A lone tyrosine stood out among the charged and aliphatic side chains of this site on a bacterial RelE/ParE family toxin, from a type II toxin-antitoxin system.

Target: MPYTVEVLPTAREELAALPKNAQRKIAAKIDSLKEDPRPPDAKILKATAERLWRVRAGDYRIVYSIEDNRLVVLVIRVANRRDVYEGLEVLARRLVVWRGKQGRA

Starting 93-residue minibinder: SEDVLSPEQERILKRLYPRFKKKFDRKFRDFLKKNPGMAALAKPPPPSSDDDDDDDDDDDDDDPNSPEALYDDFMDPMTSDFLDRVSSKLSSS

A model of the two together, with the target as the first chain:
Amino acid sequence: MPYTVEVLPTAREELAALPKNAQRKIAAKIDSLKEDPRPPDAKILKATAERLWRVRAGDYRIVYSIEDNRLVVLVIRVANRRDVYEGLEVLARRLVVWRGKQGRA
Amino acid sequence: SEDVLSPEQERILKRLYPRFKKKFDRKFRDFLKKNPGMAALAKPPPPSSDDDDDDDDDDDDDDPNSPEALYDDFMDPMTSDFLDRVSSKLSSS
């Protein structure tokens, strides 16, 4: 049963800002996650609570979470490898905002 | 952007991120000294053009000793430690 992909608005903006060939490569990788959200090249980037995964698309990294109960892959960040890791404050802020929307109580 | 962090969430990040960044910068500098070839991977990729016919990125990801793999092996634990710490502080309230 294939997964549905959702993309955070900020991640959608990141994808749209990339060169067209990068967008195509990343979109193809995201489409493959619909069929297998845990491919051989996927790594767990955050192991606790809100588990995050990372896959490669060339020089780019796609950071996502998997909601198996809803069959949803949520794309949280798209950036080149330097920006994903060195811009970690951005990812942390998105994680905080995303958690707030899911459980504001 | 569209959502705003609460004052408590902002306080947590403002405390945790500079400490992480200081630790990261020191370890990354040492990593680059020990691995001079990694400097190219730390730079932004060159502007893309129609050079996609040299598209070997996804097909060559099986080498655990490649520069790309070693770079990720350094970065992934640092990232994980920080994100888990942020989540822990948000949950301890």

That tyrosine was target Y85. All structures and binding effects described here were computed, not measured. Each round made replacements in the binder and compared the result with the parent sequence, the best design so far.

## Round 1

For A69E+Y71N, the prediction was far weaker binding. In binder helix 3, A69 had grazed target R56, while Y71 lay against target R81 and Y85. The variant could not be placed reliably. Losing the ring was a plausible cause, though A69E could have contributed.

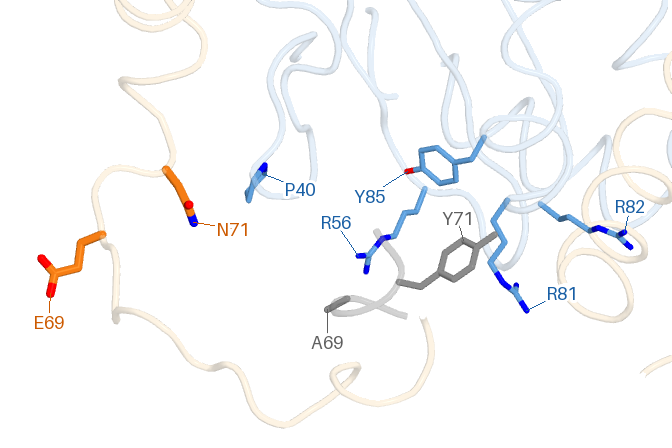
Y71N and A69E, overlaid on the earlier pose near target R56, R81 and Y85, with old side chains gray, new ones orange and target residues blue. Throughout, dashed lines are the polar contacts of just the one model drawn; the text counts only contacts that most of the models share.

## Round 2

F20Y+D55E was tried, and modelled binding held steady. Binder position 20, in helix 1, touched target L88 with or without the added hydroxyl. Loop position 55 had no lasting contact either way.

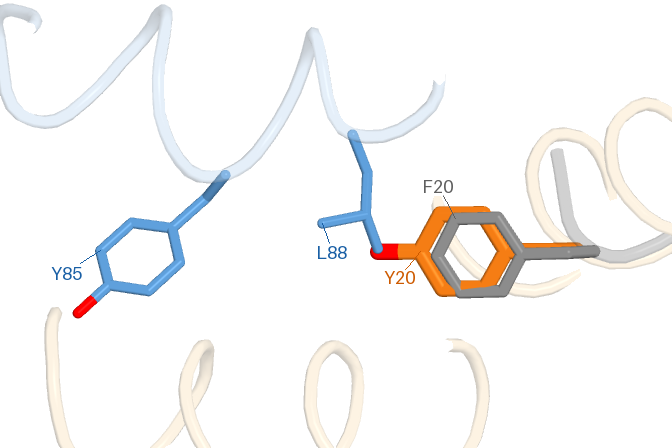
F20Y beside target Y85 and L88.

## Round 3

With D3N+D52K in place, the binder was predicted to match the parent sequence. Neutralizing binder loop residue D3 removed its salt bridge to target K101 and loosened its contact with V97, apparently at little cost. Loop position 52 lost a faint touch on target N21.

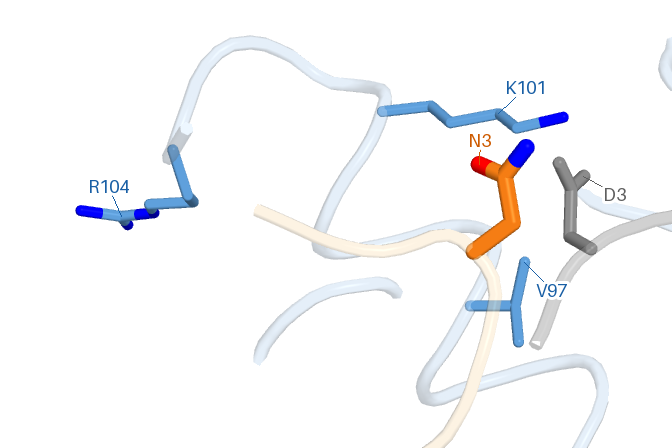
D3N near target V97 and K101.

## Round 4

D3E+D57T left predicted binding essentially unchanged. Binder E3 kept target V97 but not the bridge to K101. The binder's loop residue 57 gave up a salt bridge to target K25, but also escaped the like charge of target D59, perhaps an even trade.

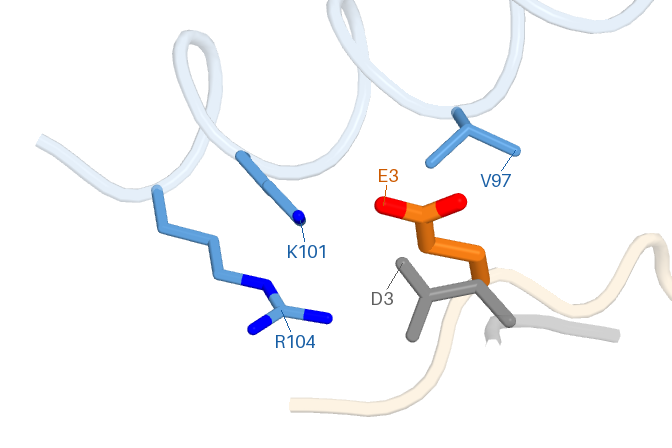
D3E near target V97 and K101.

## Round 5

L5F+L90K was tried, and modelled binding dropped. Binder L5, in the opening loop, had rested on target R93 and V96, and L90, in helix 3, on V96 too. No dependable pose emerged, but a bulky ring or a new charge may have disturbed this shared nonpolar patch.

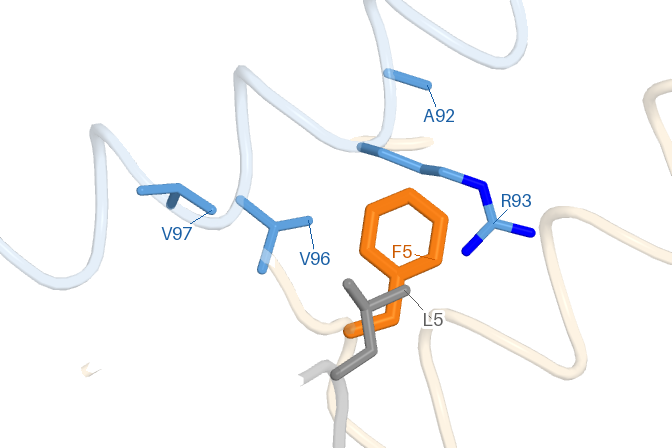
L5F beside target R93, V96 and V97.

## Round 6

With Y17I+D72S, the binder underperformed the parent sequence in the model. Binder D72, in helix 3, had formed salt bridges with target R54, R56 and R61 and a hydrogen bond with Y85. Short, neutral serine only brushed target K43 and R54, the likelier source of the loss. Binder I17, in helix 1, still touched target E89, although the pose shifted.

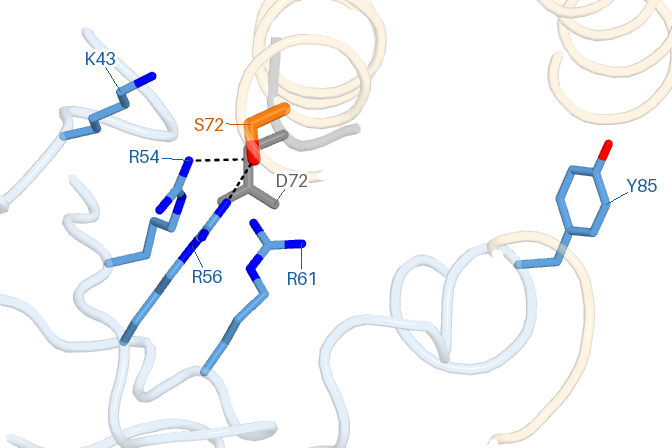
D72S among target R54, R56, R61 and Y85.

## Round 7

For D52E+A69F, computed binding stayed about the same. Binder position 52 lost its marginal contact with target N21, and even a phenylalanine at 69 only grazed target R56, suggesting that both lay at the fringe.

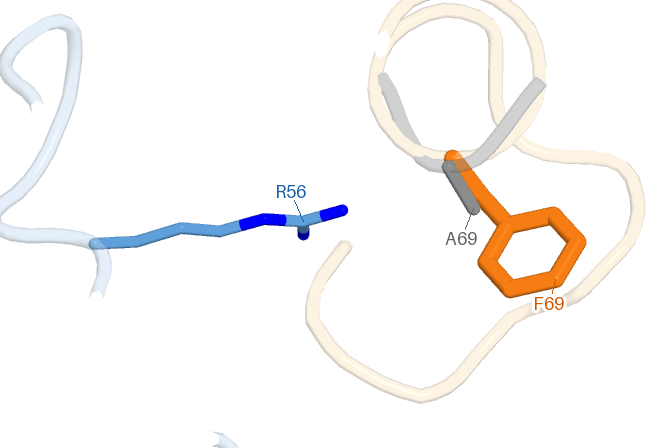
A69F near target R56.

## Round 8

L41H+D57E was tried, and predicted binding held level. Binder H41, in helix 2, kept the leucine's packing and backbone hydrogen bond to target R81, a bond that needs no particular side chain. Binder E57 stayed acidic but traded the bridge to target K25 for a glancing contact.

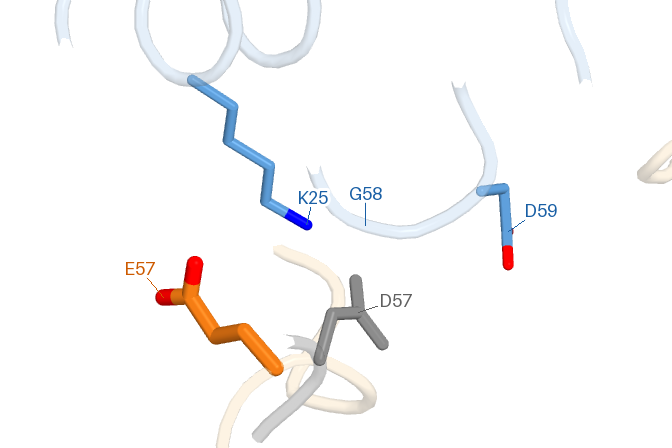
D57E near target K25, G58 and D59.

## Round 9

With Y17A+D54H, the binder was predicted to outperform the parent sequence, and it took over that role. Binder A17 still touched target E89 and added a backbone hydrogen bond to Y85. The pose shifted, bringing binder K21 onto target Y85 and F24 onto V84 and Y85, while L41 left R81. Removing the bulky ring may have let helix 1 settle closer. Binder loop position 54 made no steady contact before or after, but its effect was not tested separately.

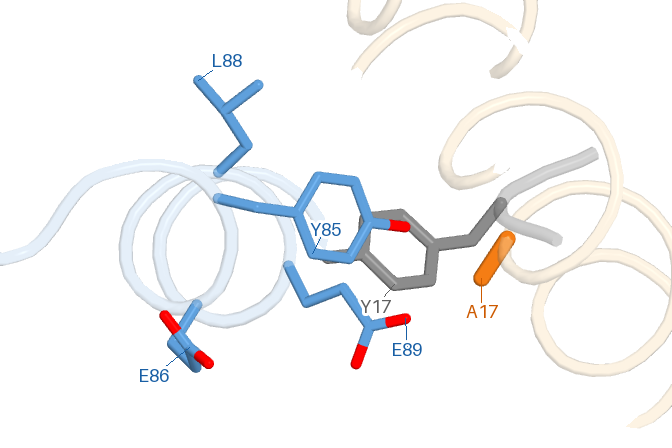
Y17A beside target Y85, L88 and E89.

## Round 10

For D59K+D72N, predicted binding fell sharply. Binder N72 offered just a hydrogen bond to target R61 in place of the aspartate's bridges to R54, R56 and R61. The binder's loop position 59 stayed clear of the target. Since asparagine is about the size of aspartate, this round and round 6 suggested that the charge mattered.

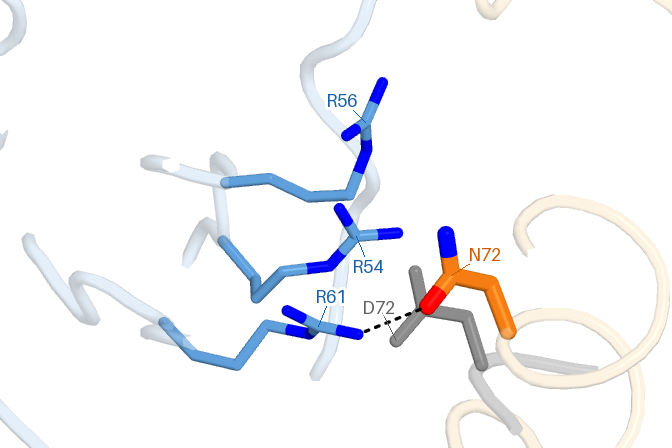
D72N facing target R54, R56 and R61.

## Round 11

A42L+D84N was tried, and modelled binding rose, so both replacements were carried forward. Binder L42, in helix 2, reached target R81, which alanine had not held. In binder helix 3, N84 exchanged a salt bridge with target K46 for packing on A47 and a hydrogen bond to its backbone. An amide can donate such a bond, which a carboxylate cannot, though either replacement might explain the gain.

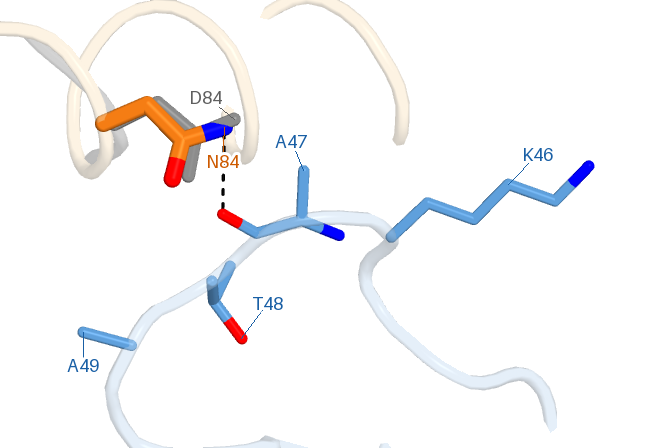
D84N beside target K46, A47 and T48.

## Round 12

With F28Y+Y71H, the binder fell far below the parent sequence in the prediction. Binder F28, in helix 1, had touched target V84, and Y71 had leaned on target R81 and hydrogen-bonded to its backbone. The variant's placement was uncertain. As in round 1, a smaller, more polar residue at 71 accompanied a large loss, but the new hydroxyl at 28 was also suspect.

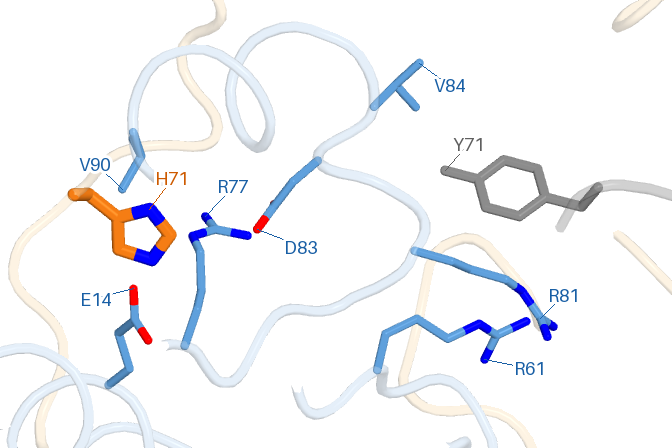
Y71H, overlaid on the earlier pose near target R61, R81 and V84.

## Round 13

For L5E+F24M, the prediction was weaker binding. Binder E5 gained a salt bridge to target R93 but let go of V96 and V97. Binder F24 had spanned target V84, Y85 and L88, whereas methionine kept only Y85. The new ion pair apparently could not repay the lost nonpolar packing.

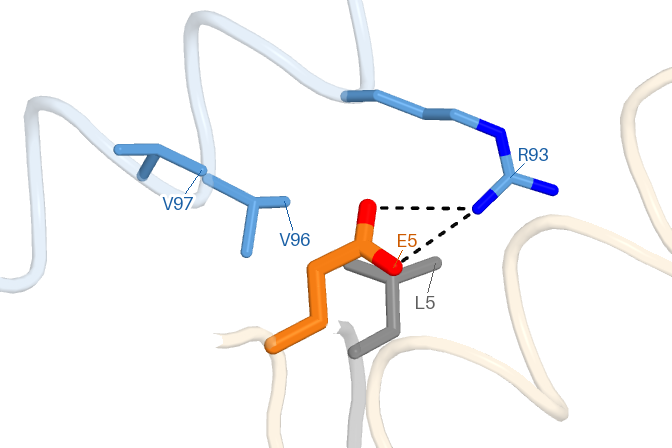
L5E beside target R93, V96 and V97.

## Round 14

Y71W+S80V was tried, and predicted binding rose, giving a new parent sequence. Binder W71 kept the packing and backbone hydrogen bond at target R81, and its larger ring also reached V84. In binder helix 3, V80 swapped serine's hydrogen bond to the backbone of target K46 for packing on L45 and A47. Both plausibly buried more nonpolar surface.

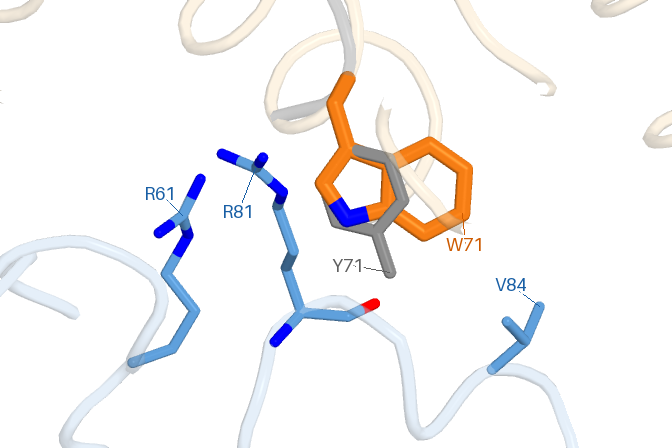
Y71W beside target R61, R81 and V84.

## Round 15

With F24I+V80S, the binder was predicted to underperform the parent sequence by a wide margin. Binder I24, like methionine earlier, touched target Y85 but missed V84 and L88, and binder A17, F20 and K21 lost their hold on Y85. Binder S80 hydrogen-bonded to the backbone of target L45 instead of packing on L45 and A47. Either loss could have mattered.

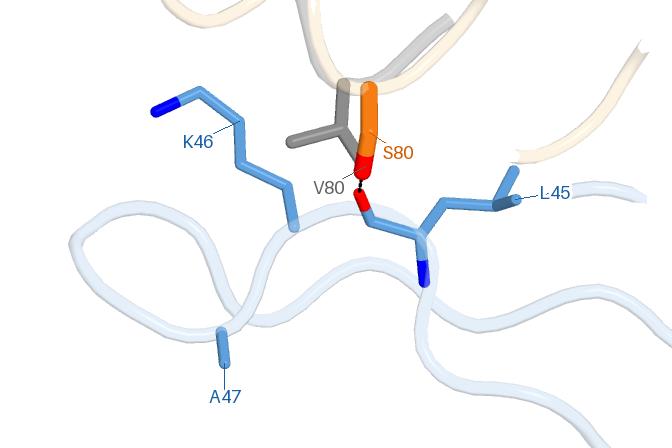
V80S beside target L45, K46 and A47.

## Round 16

E2K+P46L left computed binding about where it was. Binder E2 had only skimmed target K101, and lysine made no steady contact. Binder position 46, also in a loop, stayed off the target with either residue.

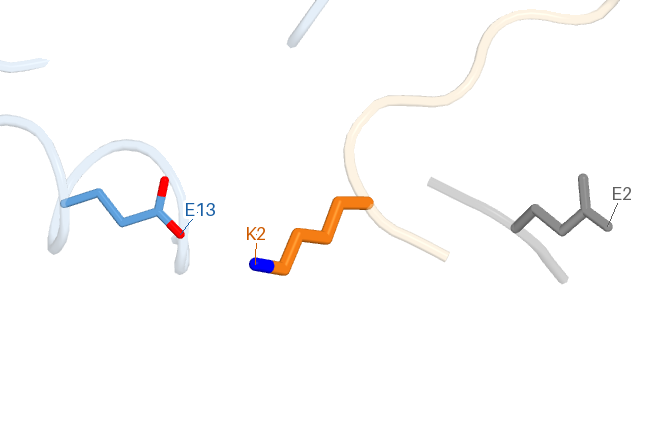
E2K near target E13, with the old binder laid onto the new pose.

## Round 17

L5R+T79V was tried, and modelled binding dropped steeply. Binder R5 touched target V97 but lost V96 and put a positive charge beside target R93. Binder position 79, in helix 3, touched target L88 before and after. Repulsion and lost packing at 5 seemed the likelier cause, although valine also removed a hydroxyl.

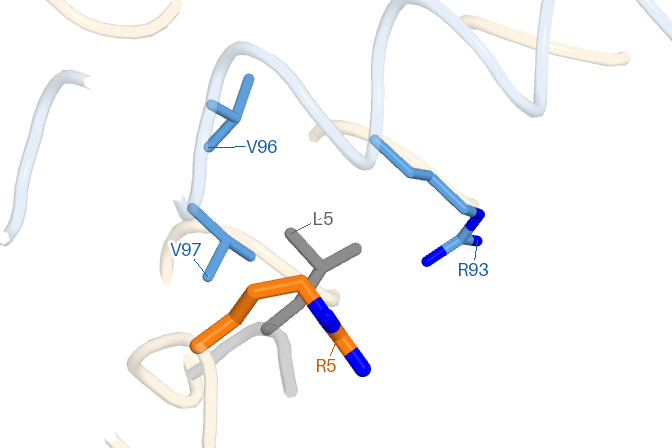
L5R beside target R93, V96 and V97.

## What the predictions favored

The best design came from round 14 and carried Y17A+A42L+D54H+Y71W+S80V+D84N. It had a confidently modelled interface and was predicted to bind far better than the start.

Final design: SEDVLSPEQERILKRLAPRFKKKFDRKFRDFLKKNPGMAALLKPPPPSSDDDDHDDDDDDDDDPNSPEALWDDFMDPMTVDFLNRVSSKLSSS

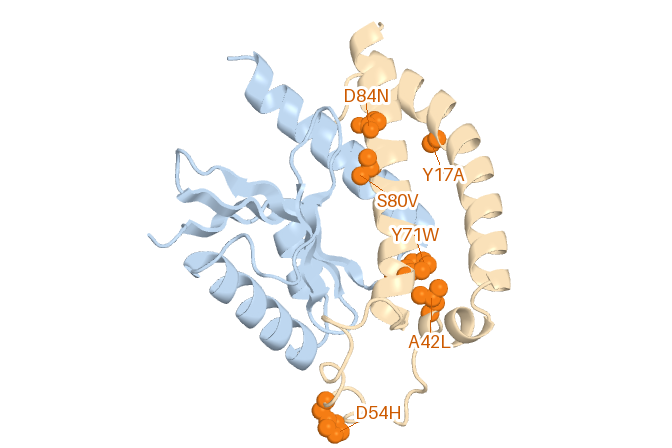
The final complex, with the target pale blue, the binder pale orange and the replaced side chains as orange spheres.

Because replacements came in pairs, preferences at single positions remained inferences. The predictions favored an acid at binder 72, facing target R54, R56 and R61, with binder D76 also bridging to R54. Around target R81, V84, Y85 and L88, they favored aromatic packing from binder W71 and F24, with a small residue at 17. Binder V80 and N84 suited the target stretch from L45 to T48, supplying nonpolar contact and hydrogen bonds respectively. Leucines at binder 5 and 90 covered target V96.

The designs that fared worse in the model had neutralized binder 72, shrunk 71, removed the ring at 24, or put charge or extra bulk at 5. Changes at binder loop positions 2, 3, 46, 52, 55 and 57 made little predicted difference.